# Mutating a minibinder against a bacterial BLUF domain protein

The target was a BLUF domain-containing protein from Pseudomonadota, and the binder was a 66-residue minibinder with three helices.

Target sequence: MCNAIYYLTYTSKITLLGAINPFTFKTIEQISRQNNHAQHITGFLLFKHGHFFQYLEGDKALVTHLYQDLLKDYRHKNLKIITEGYREQPRFKKWDMYCIDLDKDVNNLSISQLFQAFTPTDWQSSEVNELITDMQTQHHKNN

Starting binder sequence: NRFSKKLRKKIRKAKREFLELRKKGVKSDDPKVIKVVKKIIKLIIENGNLKEADELFDEAMEEVYQ

The two are predicted to dock like this:
Amino acid sequence: MCNAIYYLTYTSKITLLGAINPFTFKTIEQISRQNNHAQHITGFLLFKHGHFFQYLEGDKALVTHLYQDLLKDYRHKNLKIITEGYREQPRFKKWDMYCIDLDKDVNNLSISQLFQAFTPTDWQSSEVNELITDMQTQHHKNN
Amino acid sequence: NRFSKKLRKKIRKAKREFLELRKKGVKSDDPKVIKVVKKIIKLIIENGNLKEADELFDEAMEEVYQ
């Protein structure tokens, strides 16, 4: 039958041009919220020590198109999909894109420690699921 | 087209200085950060090899964040 919600997670590494631009994280947040709200894409973006982790969910075609645009973004490189699949319900329907710079955020210690304990490009499904569980707890609290 | 050895040293030093400021939490609009960013941009423009500059940045990140 019809698959309800497609999701993917990917990691990437910041480029030099991305790192020296003081507006990189803010710009990604602003663009993501505009595009994701209009397309009903939800999720989150994390950054620590030069690495991004992003969770995207929504319509398969729209999420796939967004991922193709992300592949072209000069702000990061070495994009690698870690997990993808389908769910009956969105996990983060209230977050058109919740963005956390873990290098600057003092309130997300467990997420920051988990991120730091693993190189993001080596994460497997179990580490991703643990991270998603922590983010779902935060999503519930920030309603 | 690779950067000369002397130029590679200058770029690597400037990138390490940038990363140490960011690791200490110095804000992006601080004059010290802006000065280092301008130096990096100038070196890239003068030598025209963005790919090599990016590779040297990866090396600097590994050194800073070990």

The site centred on the target's strand residues K13, I14 and T15 and helical residues L16, L17, A19 and I20, with loop residues P22, H49, G50 and K77 around them. All structures and binding outcomes below were predicted by computation, and none was measured.

Each design was made from, and compared with, the best binder up to that point, called the working design. All mutations were in the binder.

## Design 1

The binder carrying K15->R/A53->V/D54->E was predicted to bind more weakly than the working design, the starting binder. K15 in helix 1 had rested against target L16, which A53 in helix 3 only grazed. Neighbouring D54 had formed a hydrogen bond to the backbone of target L16 and a salt bridge with target K77. The mutant could not be placed reliably. Glutamate's extra carbon may have disturbed these polar contacts, although either other mutation could have contributed.

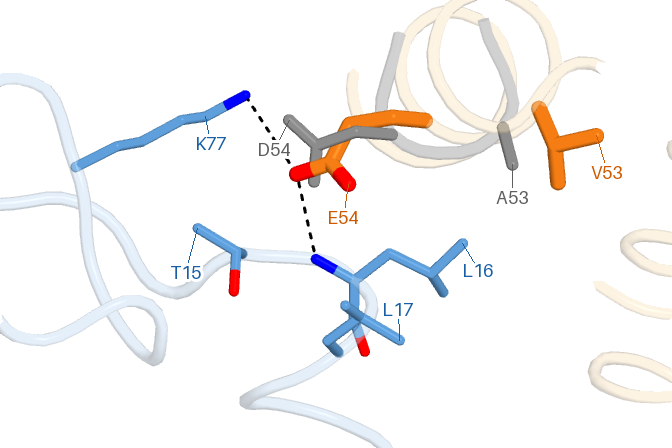
D54->E and A53->V near target T15, L16, L17 and K77, with old side chains in gray, new ones in orange and target residues in blue. Each close-up shows one of several predicted models, with close polar atoms joined by dashes; a bond that most other predictions lack is treated as absent in the text.

## Design 2

Modelling R22->M/L50->A/F57->Y suggested poorer binding to the target. R22 in helix 1 had sat near the like-charged target K104. In helix 3, L50 had contacted target L17, and F57 had covered target T15, L16 and A19. No dependable binding mode emerged. Shortening L50 and adding a hydroxyl to F57 plausibly cost more in nonpolar contact than removing a repulsive charge returned.

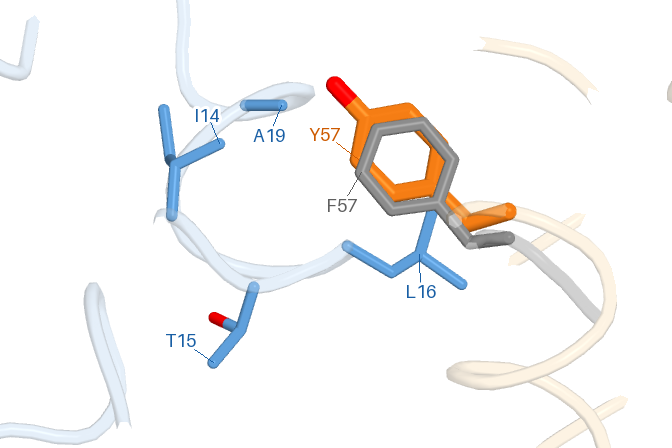
F57->Y beside target I14, T15, L16 and A19.

## Design 3

Compared with the working design, I41->L/L50->M showed essentially no change in predicted affinity and was not retained. Leucine at position 41 in helix 2 kept the contact with target I20. Methionine at position 50 reached target L16 as well as L17, and binder D54 gained a contact with target T15. Both positions appeared to tolerate similarly sized hydrophobic side chains.

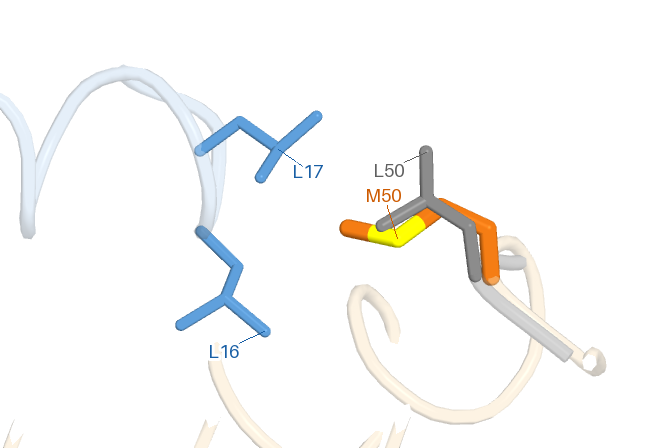
L50->M beside target L16 and L17.

## Design 4

With F18->L/S28->P/F57->L, modelled binding dropped. F18 in helix 1 had lain across target A19 and I20, loop residue S28 had met target P22, and F57 had covered target T15, L16 and A19. The mutant's position on the target was uncertain. Two smaller leucines may have left the hydrophobic patch poorly covered, or proline may have reshaped the loop.

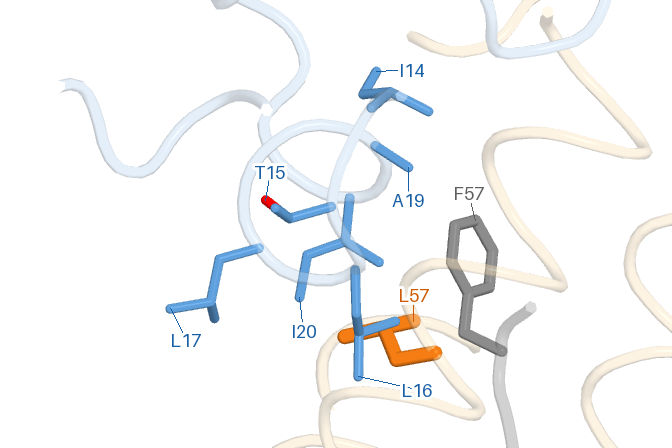
F57->L, laid onto the earlier design's pose, with target I14, T15, L16, L17, A19 and I20.

## Design 5

The binder bearing L7->V/I11->F/K42->R outperformed the working design in the prediction and replaced it. Positions 7 and 11 in helix 1 and position 42 in helix 2 made no persistent target contact before or after. Elsewhere, binder D58 settled more closely against target K13, and binder R22 no longer lay near target K104, though that pairing later returned. The gain was probably indirect, perhaps through altered packing between helices.

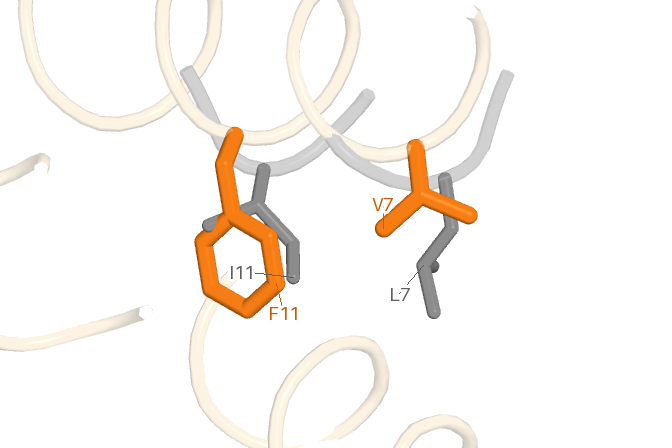
L7->V and I11->F, with no target residue close enough to draw.

## Design 6

When R16->L was introduced, the predicted complex was tighter, and the mutation was carried forward. Neither arginine nor leucine at this helix 1 position contacted the target consistently, so the contacts did not explain the gain. Removing one positive charge from a helix crowded with them may have stabilized the binder.

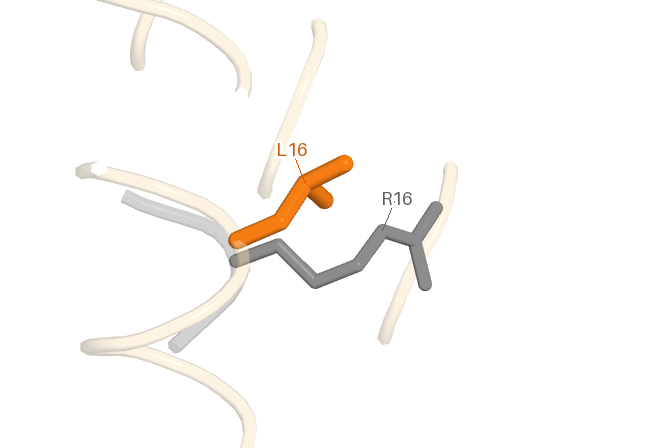
R16->L in the binder, with no target residue within drawing range.

## Design 7

The R22->L/L50->F/D54->E binder was predicted to bind far more weakly than the working design. R22 had again been near target K104, and L50 had contacted target L17. D54 had touched target T15 while bonding to target K77 and the L16 backbone. The new complex was poorly defined. This second loss involving D54->E was consistent with a need for the shorter acid, but the bulky phenylalanine was also a suspect.

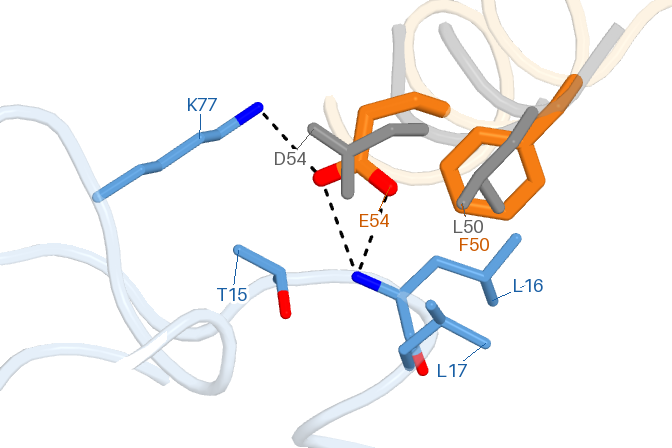
D54->E and L50->F near target T15, L16, L17 and K77.

## Design 8

Modelling F18->M/R22->K/V37->A suggested much poorer binding. F18 and the helix 2 residue V37 had both pressed against target I20, with F18 also reaching target A19. The mutant found no well-defined placement. Lysine preserved the positive charge that had faced target K104, so the loss of hydrophobic bulk around target I20 seemed the likelier cause.

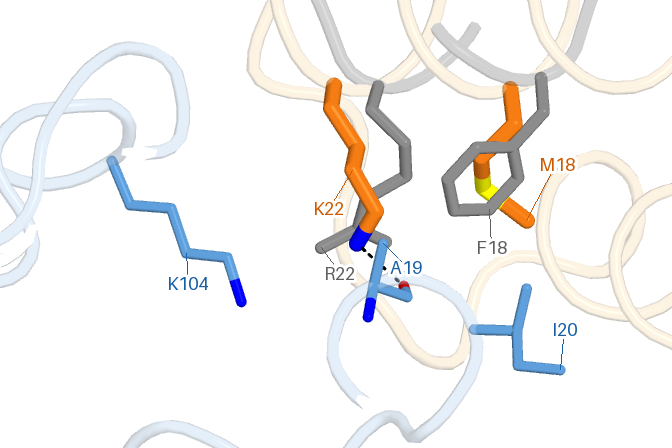
F18->M and R22->K with target A19, I20 and K104.

## Design 9

Compared with the working design, I40->W/I41->M/A53->V showed a large loss of predicted affinity. I40 and I41 in helix 2 had contacted target L16 and I20, respectively, and A53 had brushed target L16. No reliable arrangement was obtained. Tryptophan and valine both added bulk around target L16 and may have crowded it, although no mutation was tested separately.

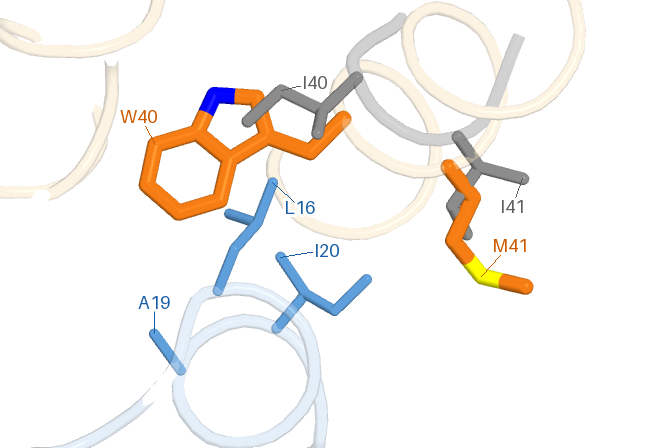
I40->W and I41->M near target L16, A19 and I20.

## Design 10

With I34->K/E52->P, modelled binding fell sharply. Neither I34 in helix 2 nor E52 in helix 3 had held a lasting target contact, yet the mutant could not be positioned with confidence. Proline lacks the backbone hydrogen that a helix uses for hydrogen bonding, so it may have distorted helix 3, which carried much of the interface.

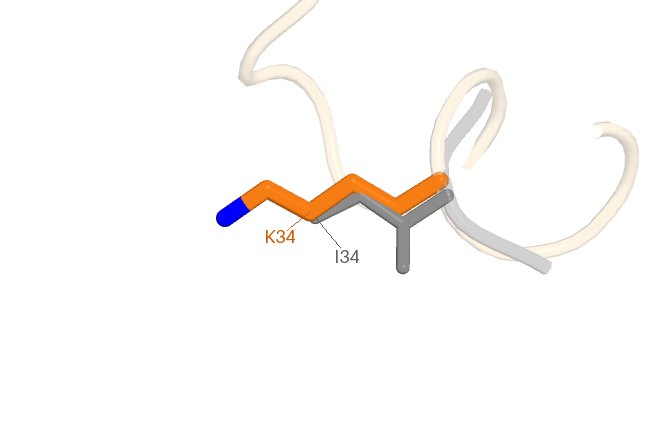
I34->K, with no target residue near enough to show.

## Design 11

The binder bearing I34->K/V36->A was predicted to outperform the working design and took its place. Both helix 2 positions remained free of regular target contacts, leaving the gain unexplained at the interface. Lysine and alanine favor helices more than isoleucine and valine do, which may have helped. The result also pointed to proline as the cause of the previous loss.

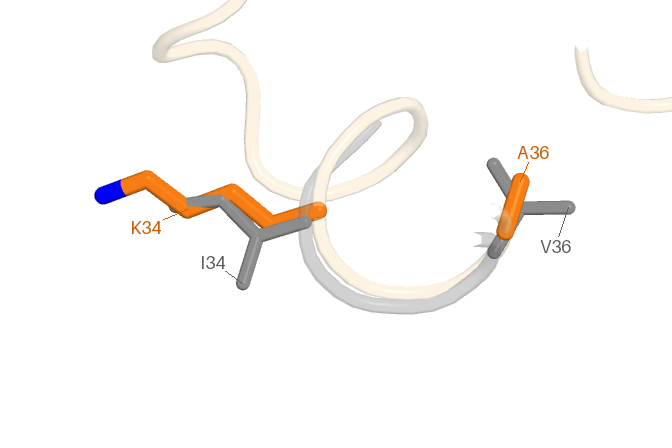
I34->K and V36->A, with no target residue close enough to draw.

## Design 12

When R22->I/E62->R/Y65->R was introduced, the predicted complex was far weaker. R22 had been close to target K104. In helix 3, E62 had lightly touched target K13, and Y65 had leaned against target H49. The mutant's binding mode was unresolved. An arginine facing target K13 could have been repelled, and replacing tyrosine removed an aromatic partner for the histidine.

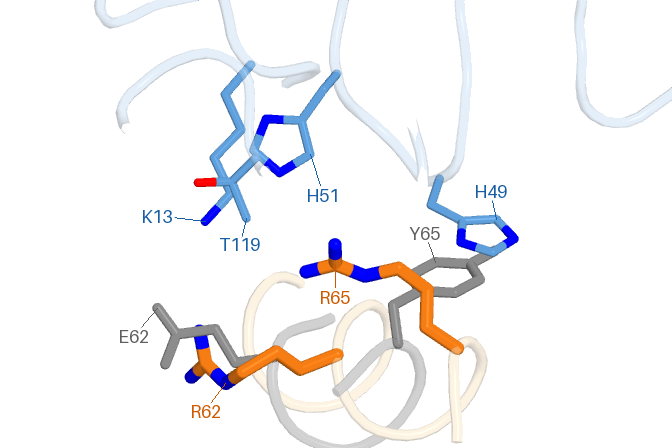
Y65->R and E62->R with target K13, H49, H51 and T119.

## Design 13

The F11->I/K34->I binder was predicted to bind much more weakly than the working design. These mutations restored two starting residues, and neither position held a stable target contact in either form. Binder I44 in helix 2, however, lost its contact with target L16. At least one of F11 and K34 therefore seemed to support the interface indirectly.

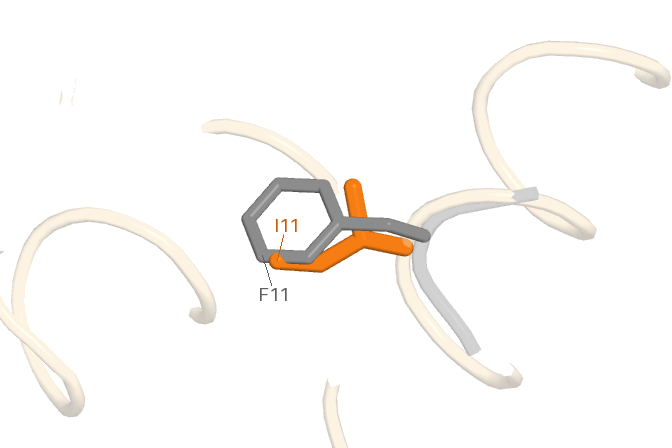
F11->I, with no target residue within drawing range.

## Design 14

Modelling E52->P alone suggested far poorer binding. Neither glutamate nor proline engaged the target consistently. This design isolated the proline from design 10 and showed that it was sufficient for a large predicted loss. The likely explanation was a disturbance of helix 3 just ahead of binder D54, F57 and D58.

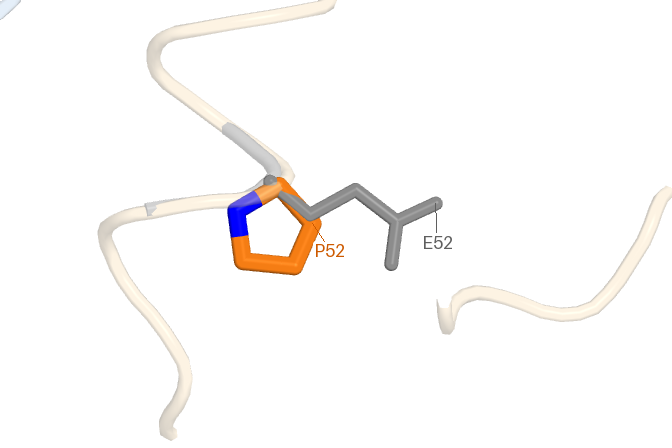
E52->P, with no target residue near enough to show.

## Design 15

Compared with the working design, K15->A/I45->V/Q66->S showed a gain in predicted affinity and was carried forward. Alanine gave up the contact K15 had made with target L16, while binder F11 gained one there. Binder E62 formed a salt bridge with target K13, and binder F57 lost its contact with target T15. Position 45 in helix 2 and terminal position 66 had no sustained target contact before or after. Trimming the lysine may have let phenylalanine approach target L16, but the three mutations were not separated.

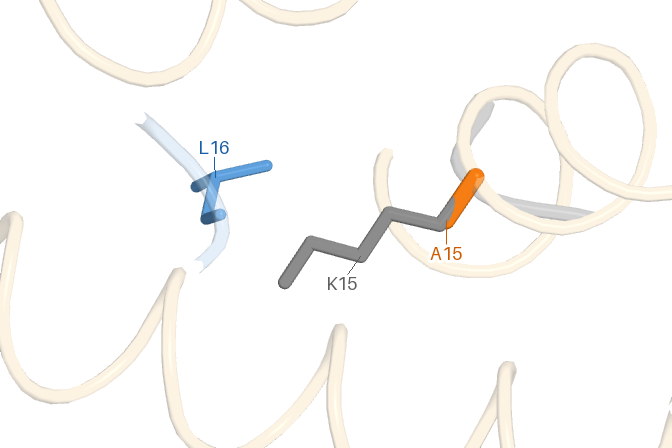
K15->A beside target L16.

## Design 16

With K39->E/E63->K, modelled binding held about steady, and the working design was kept. These opposite charge reversals, in helices 2 and 3, preserved the net charge and involved no lasting target contacts. The salt bridge between binder E62 and target K13 disappeared, suggesting that this pair was dispensable.

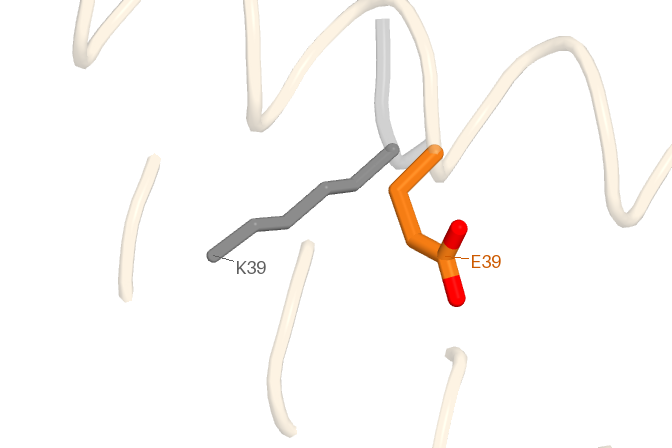
K39->E, with no target residue close enough to draw.

## Design 17

The binder bearing L50->F/D58->E underperformed the working design in the prediction. Phenylalanine still contacted target L17. Glutamate, like aspartate before it in helix 3, lay against target K13 and formed salt bridges with target K13 and K77. The unchanged partners did not explain the loss, although the larger side chains may have fitted less well.

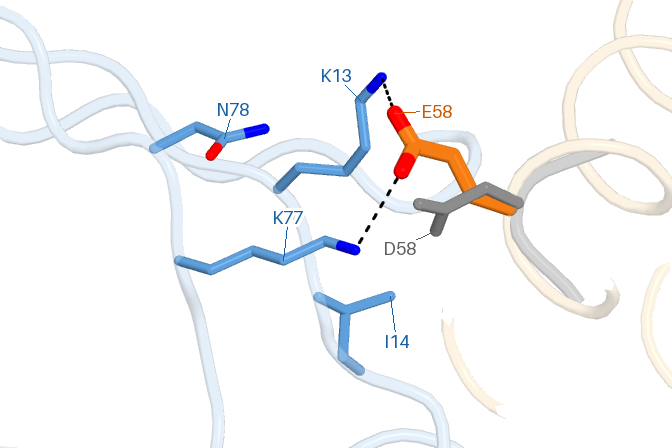
D58->E with target K13, I14, K77 and N78.

## The final binder and the target's preferences

Design 15 was the best overall, with far better predicted binding than the starting binder and a confidently modelled interface. It carried L7->V/I11->F/K15->A/R16->L/I34->K/V36->A/K42->R/I45->V/Q66->S.

Final binder sequence: NRFSKKVRKKFRKAALEFLELRKKGVKSDDPKVKKAVKKIIRLIVENGNLKEADELFDEAMEEVYS

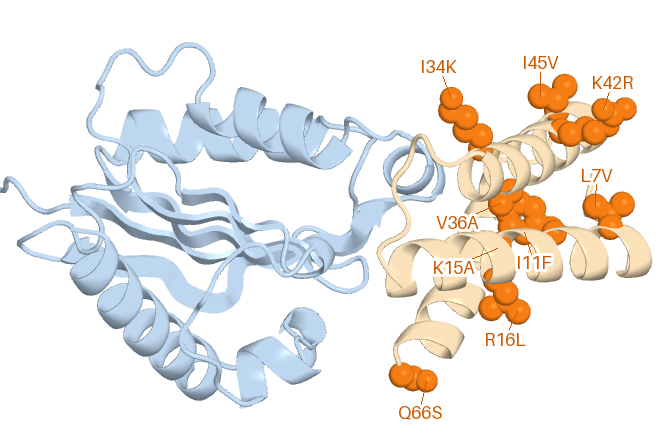
The final complex, with the target in pale blue, the binder in pale orange and side chains that differ from the start as orange spheres.

The predictions favored a hydrophobic surface around the target's L16 to I20 stretch. Binder F11, I40, I44 and F57 surrounded target L16; binder F18, V37 and I41 enclosed target I20; and both F18 and F57 reached target A19. Binder L50 met target L17, with methionine tolerated there and leucine at position 41. At the edges, binder S28, M61 and Y65 contacted target P22, I14 and H49, respectively.

The favored designs also placed acids opposite the target's lysines. Binder D54 paired with target K77 and the L16 backbone, D58 bridged target K13 and K77, and E62 added an apparently optional bridge to target K13.

The clearest thing to avoid was proline at binder position 52. Designs also fared worse with smaller side chains at 18 or 37, replacement of F57, added bulk at 40 or 53, phenylalanine or alanine at 50, glutamate at 54 or 58, or arginine at 62 and 65, though these were only tested in combinations. Overall, the predictions favored preserving the central hydrophobic and aspartate contacts while adjusting the helix positions around and behind them.